Interviewer: We start with a 65-residue minibinder against a NifB/NifX family molybdenum-iron cluster-binding protein from Cerasicoccus.

The target, possibly one domain of that protein: MTITQNIHRLAVPVETNDGLDSKICPHFGKAPFFALVDTDGSNFECLTAESARLTGECAPIQGLTQRGCRILFGQNMGRGALLRAHEAGLLIFHAAGCRTVAEILKVHQDGLSIDLPDSALCDHHEHGHHHGHDHCECEH

The starting binder: PPPKLTKEFFIEAYKNFKKNGGTLVDEDGREYELTETMQKLFKNAETDDDLYIVYERVMKKLKQQ

A model of the two together, with the target as the first chain:
Amino acid sequence: MTITQNIHRLAVPVETNDGLDSKICPHFGKAPFFALVDTDGSNFECLTAESARLTGECAPIQGLTQRGCRILFGQNMGRGALLRAHEAGLLIFHAAGCRTVAEILKVHQDGLSIDLPDSALCDHHEHGHHHGHDHCECEH
Amino acid sequence: PPPKLTKEFFIEAYKNFKKNGGTLVDEDGREYELTETMQKLFKNAETDDDLYIVYERVMKKLKQQ
Repeated sequence: MTITQNIHRLAVPVETNDGLDSKICPHFGKAPFFALVDTDGSNFECLTAESARLTGECAPIQGLTQRGCRILFGQNMGRGALLRAHEAGLLIFHAAGCRTVAEILKVHQDGLSIDLPDSALCDHHEHGHHHGHDHCECEH
Repeated sequence: PPPKLTKEFFIEAYKNFKKNGGTLVDEDGREYELTETMQKLFKNAETDDDLYIVYERVMKKLKQQ
């Protein structure tokens, strides 16, 4: 029996709301929008970052999870956001080599999604947080 | 000892591919043609770290065939 391939919902930080042509925002915590779309390209939805967040979140991890996202593409993410996404069970891929949501979909459909490197998790852990940023953990 | 699969090996293999404009060659001498999606990933990878990550993923996929 072959493993049944399930359609999953992915989220991408984007700079504009241009459908699948939306340009990836490299800074997860500063993205003005999040594009949500199923892995087969259907059911596209674009949220403002404010709409995606639950009250008190710096990054919209729980907000995206509540909307059914199981996959997250990013590049520059704060350590807290990465840990929360991991704890929420999200599959986290690096957007290296992709410039638009359409390219992310094609890369993912072709089995070429790139895992986030372990160094992204370790580097941020050793840095202090800056208060005044989007990170809720950085209030000090 | 098994072939050395370091970040430097992967980057050098891609630089040879880009220089020769052809196929990637693995540590066993096998040649692989890249799909358009794979070529785009390499073209858009602008740092050595991104290039290494792209190379590792693409080669893993090619070897699964």

How does it sit?

Designer: Nothing here is measured: both the structures and the rankings come from computer prediction. The binder lays two helices against the target. On helix 2, T37, M38 and L41 gather around target L112, with T37 and L41 also touching V107. T37 hydrogen-bonds to target D110, K40 rests against target E103, and N44 bonds to the backbone of target G97.

On helix 3, D50 meets target A96, I53 meets I114 and P117, and K61 meets L112. R57 lies across target L112 and I114 and bonds to the backbone of S113. Every mutation is in the binder, and residues numbered 75 or above are the target's.

Interviewer: Each round is compared with the parent sequence, the best design so far. What does L41K+R57A do?

Designer: It ranks lower and is dropped. No reliable bound arrangement emerges. Lysine puts a charge where leucine touched target G97, V107 and L112, while alanine cannot supply arginine's reach or its hydrogen bond. Either could be responsible.

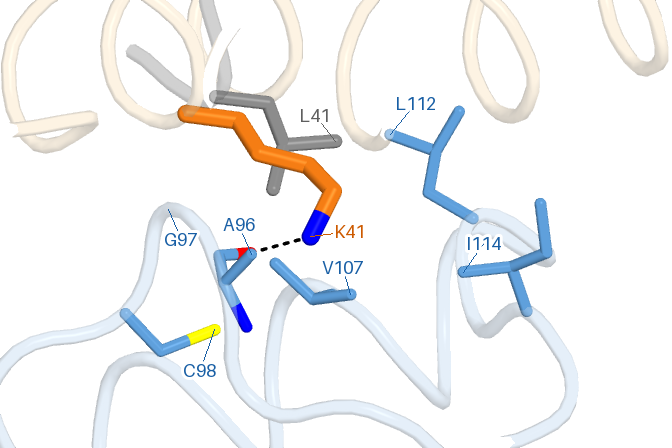
L41K is shown near target G97, V107 and L112, with the old side chain gray, the new one orange and target residues blue. Only one of the repeated predictions is pictured each time, with dashes for its possible hydrogen bonds; the text follows the consensus of the predictions, so the two can differ.

Interviewer: And F10L+K40M?

Designer: That ranks higher and becomes the parent sequence. Position 10, in helix 1, has no consistent target contact either way. Methionine lies against target E103 as lysine did, without the charge. Elsewhere, I53 gains target H94 and A96, L41 loses L112, and R57 switches its bond from the backbone of S113 to that of H94. This suggests a shift in seating, but neither mutation can be credited alone.

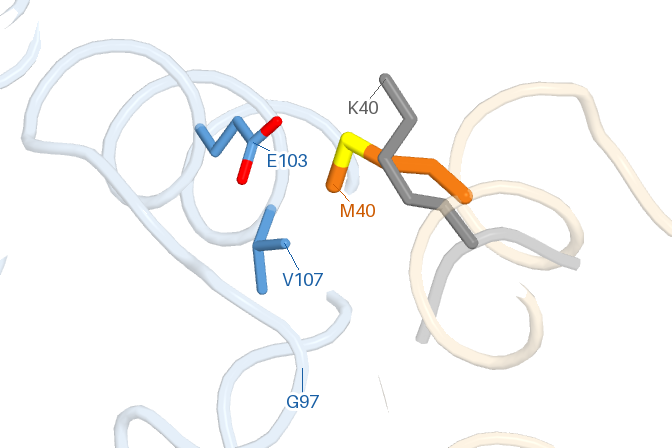
K40M is shown with target G97, E103 and V107.

Interviewer: What about T35S?

Designer: The ranking hardly moves, so threonine stays. Serine removes a methyl group from a loop position where neither residue engages the target.

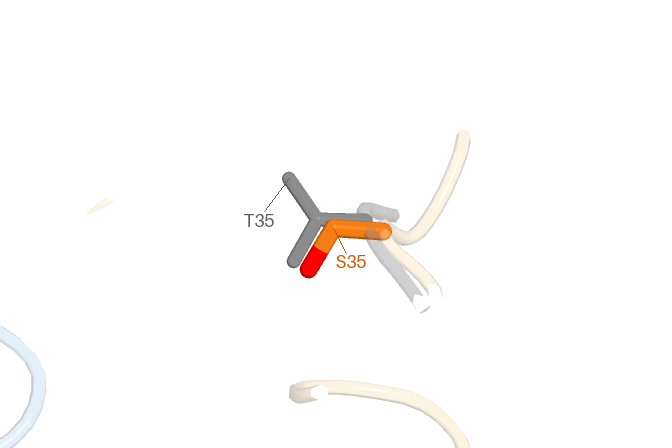
T35S is shown with no target residue close enough to draw.

Interviewer: How does M38W+M40E fare?

Designer: It ranks far lower and is discarded. The binder can no longer be placed with confidence. Tryptophan may be too bulky where M38 touched target L112, and glutamate may be repelled by target E103. This round cannot separate the two.

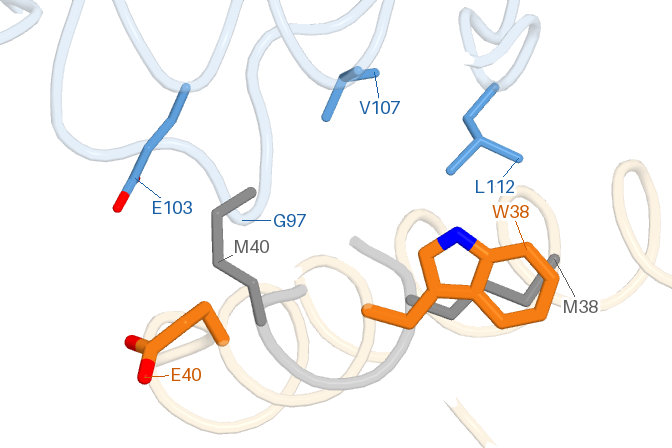
M38W+M40E is shown near target E103, V107 and L112.

Interviewer: What happens with M40Q+D50N?

Designer: The pair ranks lower, so neither is kept. Glutamine only grazes target E103, where methionine rested against it. Asparagine just brushes target Q75 and A96, where aspartate had a firmer contact with A96. Looser packing at either site could explain the drop.

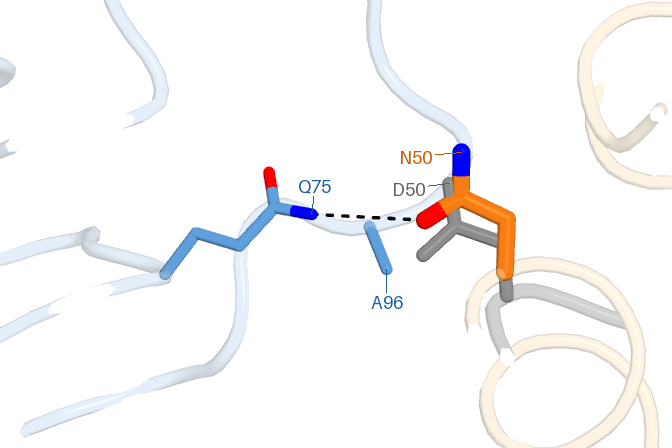
D50N is shown beside target Q75 and A96.

Interviewer: And D50F alone?

Designer: It ranks higher and is carried forward. Aspartate touched only target A96, whereas the ring also reaches Q75 and H94. Meanwhile L41 regains target L112, I53 leaves H94 and A96, and R57 trades its bond to the H94 backbone for bonds to those of G111 and S113. The benefit in this parent sequence may come from the ring's broader surface or from those rearrangements.

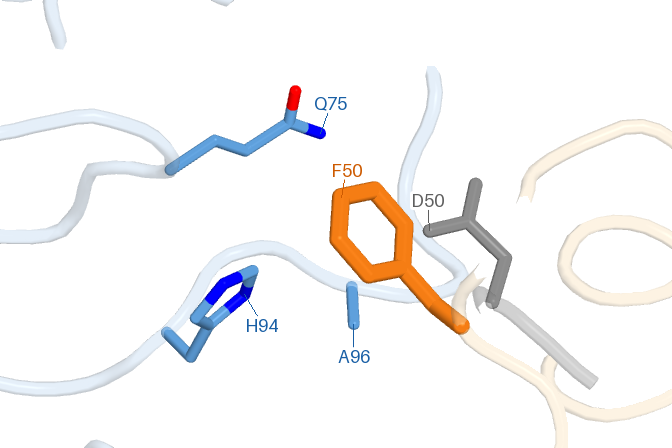
D50F is shown with target Q75, H94 and A96.

Interviewer: What does F50Y do?

Designer: It comes out about level, and phenylalanine stays. Tyrosine keeps the same packing, and its hydroxyl adds a hydrogen bond to target Q75. Such a bond may gain little because both partners could otherwise bond to water.

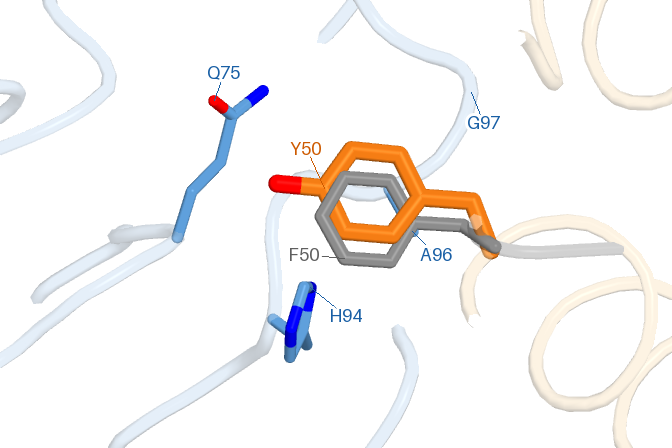
F50Y is shown near target Q75, H94, A96 and G97.

Interviewer: And F50Y+R57Y?

Designer: Together they rank lower and are set aside. Y50 keeps the ring contacts, though without the bond to target Q75. Y57 still lies along target L112, S113 and I114 and bonds to the S113 backbone, but the G111 bond is gone, and L41 loses L112. Since F50Y alone is neutral, R57Y is the likely cause. A rigid ring with a hydroxyl probably cannot match arginine's flexible reach and multiple hydrogen-bond donors.

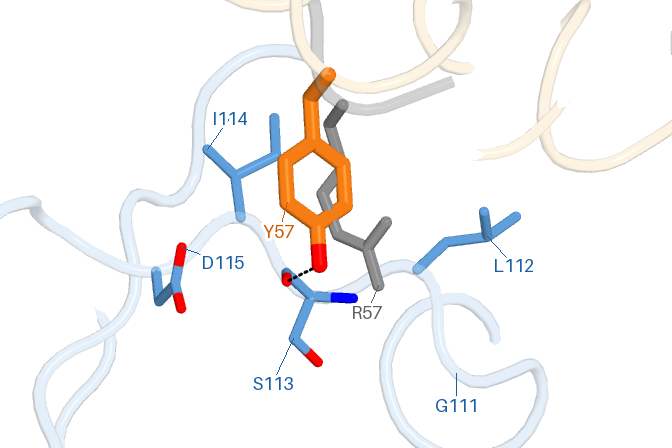
R57Y is shown along target G111, L112, S113 and I114.

Interviewer: Where does T37Y+M40K land?

Designer: Far lower, leaving the parent sequence unchanged. There is no trustworthy pose to inspect. T37 fits among target K106, V107, D110 and L112 while bonding to D110, so a large ring may crowd that spot. M40K also restores the starting lysine beside target E103, and its share of the loss is unknown.

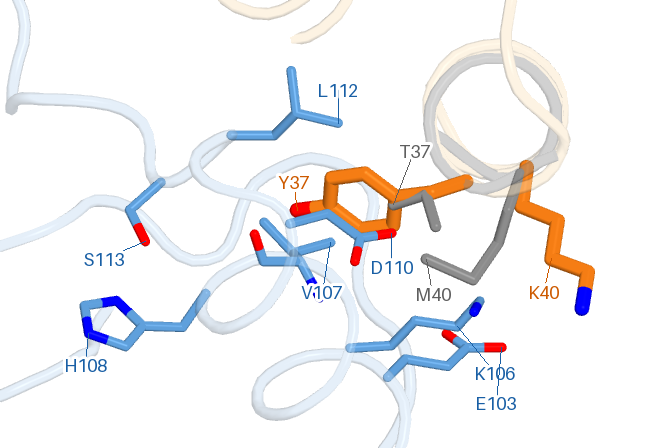
T37Y+M40K is laid onto the earlier design's pose, near target E103, K106, V107, D110 and L112.

Interviewer: What about I53L?

Designer: Leucine ranks higher and joins the parent sequence. Isoleucine touched only target I114 here, while leucine also reaches H94 and A96. The two are the same size, so moving the branch farther from the backbone seems to suit this surface.

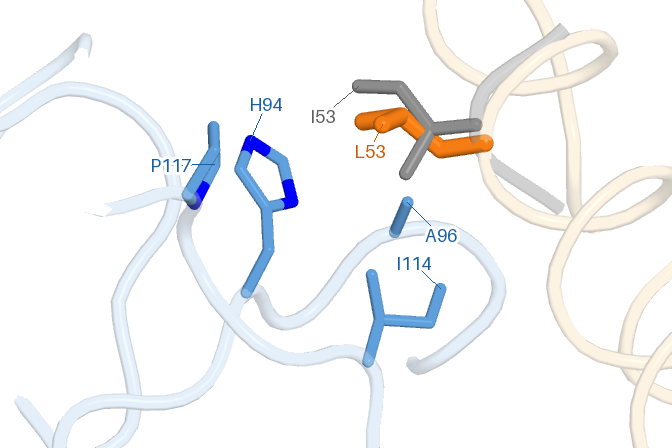
I53L is shown with target H94, A96, I114 and P117.

Interviewer: How does F42L+V54I compare?

Designer: It ranks higher, and both are kept. Position 42, in helix 2, has no lasting target contact before or after. At 54, in helix 3, the larger isoleucine touches target A96 just as valine did, while L53 loses that contact. The contacts don't explain this gain.

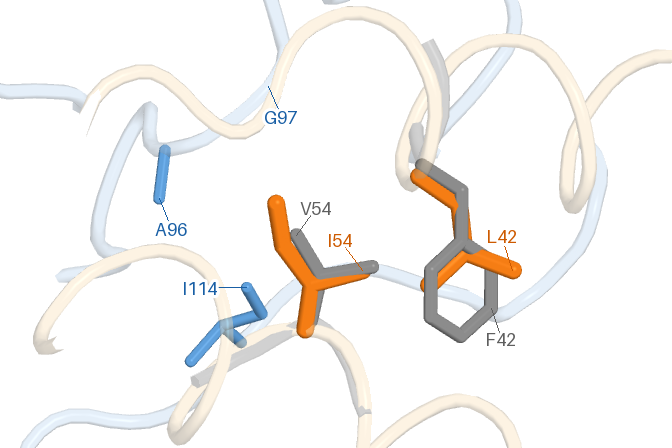
F42L+V54I is shown with target A96, G97 and I114.

Interviewer: And E31I?

Designer: The rank is essentially unchanged, so glutamate remains. This position in the binder's second strand has no regular contact with the target, whether charged or hydrophobic.

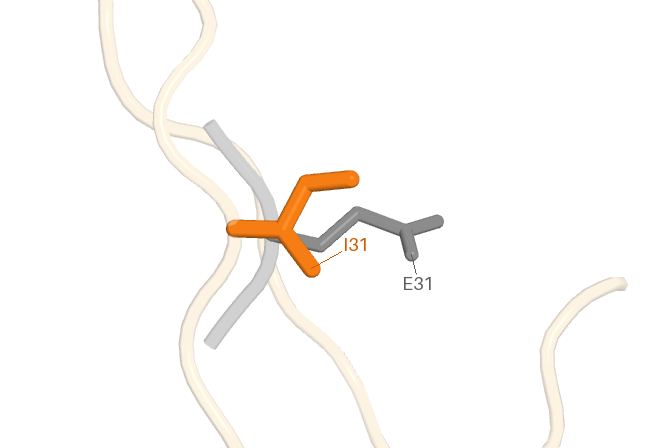
E31I is shown with no target residue within drawing range.

Interviewer: What does R57A do by itself?

Designer: It ranks far lower, and arginine is retained. Alanine keeps only the contact with target I114, losing the packing against L112 and S113 and the bonds to the G111 and S113 backbones. Arginine appears to do two jobs, covering a hydrophobic loop with its stem and bonding to backbone oxygens with its tip.

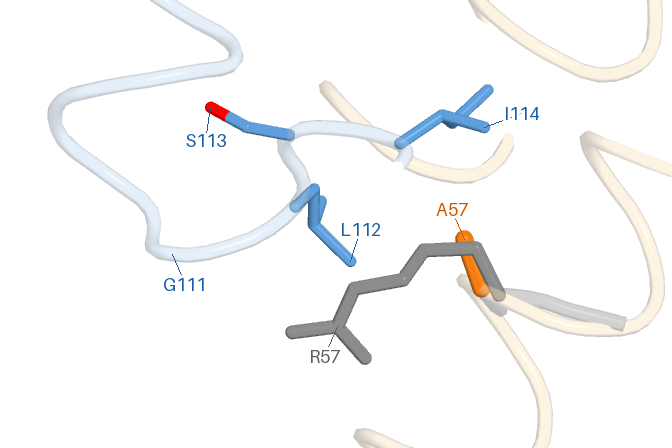
R57A is shown beside target G111, L112, S113 and I114.

Interviewer: How about E12K+L41M?

Designer: This pair ranks higher and gives the new parent sequence. The charge reversal at 12, in helix 1, involves no stable target contact. M41 keeps leucine's contacts with target G97, V107 and L112 and extends to I114, while I54 gains G97. Methionine's longer, flexible chain plausibly fills this hydrophobic patch better, although E12K may contribute.

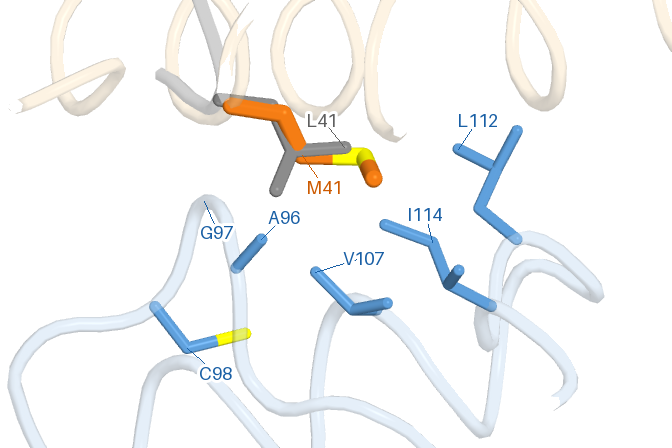
L41M is shown among target G97, V107, L112 and I114.

Interviewer: What comes of K15R+Y52R?

Designer: It ranks about the same and is not adopted. Neither position holds a target contact before or after, even though 52 is on helix 3 between residues that do.

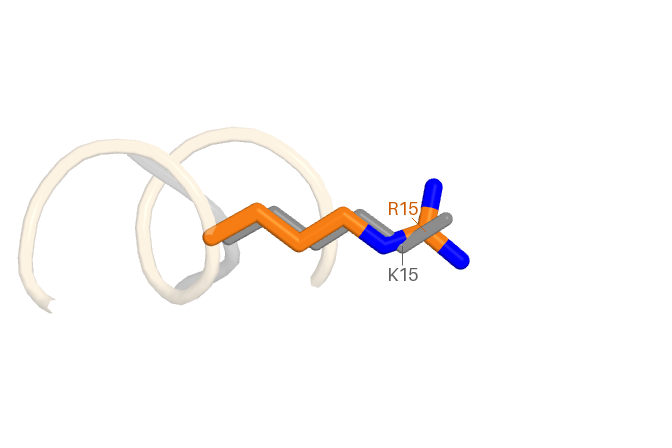
K15R is shown with no target residue near enough to include.

Interviewer: And E27Q+F50D?

Designer: The result is roughly a tie, so the parent sequence stands. Loop position 27 stays out of the interface. Aspartate at 50 keeps target A96 but gives up Q75 and H94. Given the earlier gain from D50F, the contacts don't explain the tie. The mutations kept since then may make the ring less important, or E27Q may offset its loss.

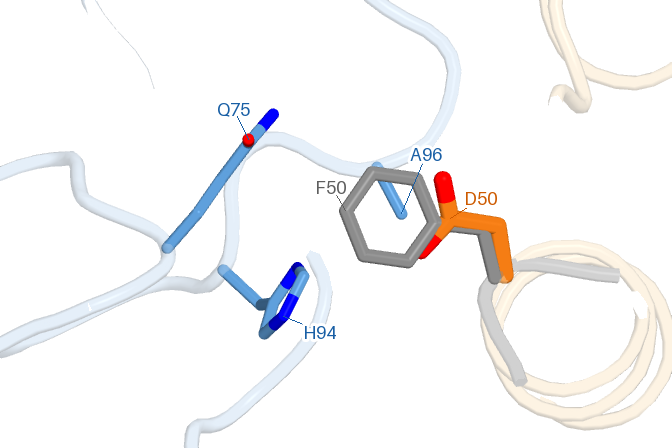
F50D is shown with target Q75, H94 and A96.

Interviewer: How does T37M+R57K do?

Designer: It ranks lower and is left behind. M37 still touches target K106, V107 and L112, but loses D110 and has no hydroxyl to bond with it. K57 keeps arginine's charge, packing and bond to the S113 backbone, but loses the bond to target G111. With most packing preserved, either missing hydrogen bond is a plausible cause.

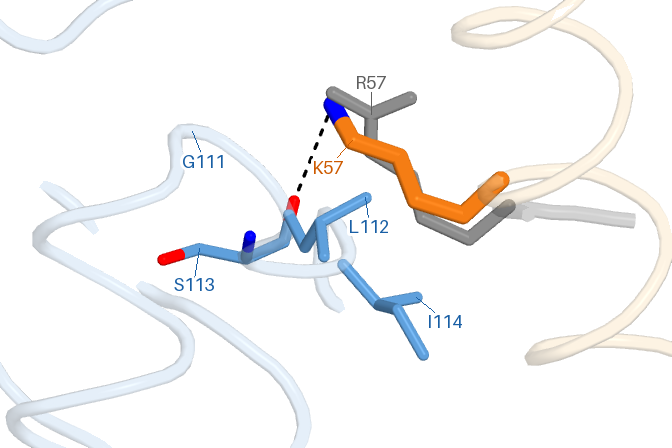
R57K is shown along target G111, L112, S113 and I114.

Interviewer: What about E31I in this parent sequence?

Designer: Again it ranks about level and is not kept. Neither side chain makes a persistent contact with the target from that strand.

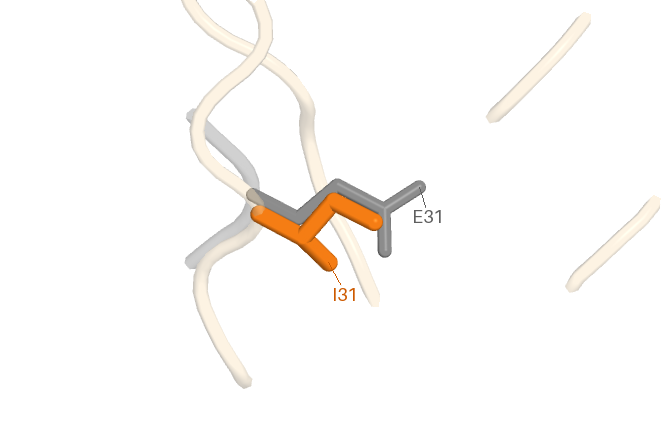
E31I is shown with no target residue close enough to appear.

Interviewer: Which design is best overall?

Designer: The one carrying F10L+E12K+K40M+L41M+F42L+D50F+I53L+V54I. It ranks far higher than the start, and its interface is predicted with confidence.

Its sequence: PPPKLTKEFLIKAYKNFKKNGGTLVDEDGREYELTETMQMMLKNAETDDFLYLIYERVMKKLKQQ

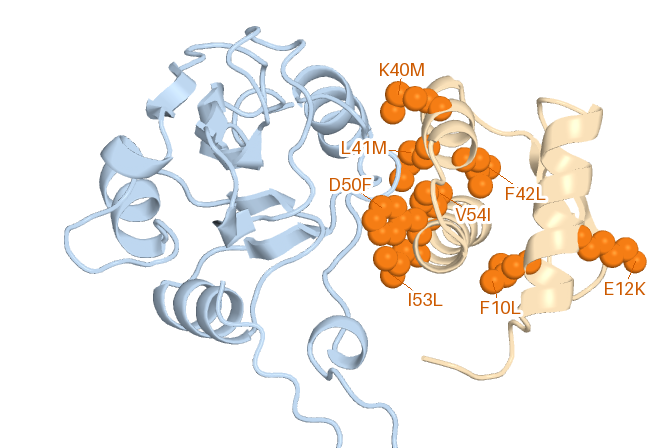
The whole final complex is shown with the target pale blue, the binder pale orange and side chains that differ from the start as orange spheres.

Interviewer: So what does this target want from a binder?

Designer: The predictions favor hydrophobic cover over target V107, L112 and I114, edged with hydrogen bonds. Arginine at binder position 57 has the clearest support, lying along the target's G111 to I114 loop and bonding to its backbone. Leucine is preferred to isoleucine at 53, against target H94 and I114. Phenylalanine or tyrosine fits at 50, by target Q75, H94 and A96, though the ring may be dispensable.

Paired mutations point less firmly to a small hydrogen-bonding threonine at 37 by target D110, methionine at 40 by E103, methionine at 41 in the hydrophobic patch, and isoleucine at 54 over A96 and G97. Binder M38 and K61 also cover target L112, and N44 bonds to target R99, E103 and the G97 backbone, but none of these three is tested alone.

The predictions argue against replacing R57 and, more tentatively, against bulky rings at 37 or 38, a charge at 41, and charged or polar side chains at 40.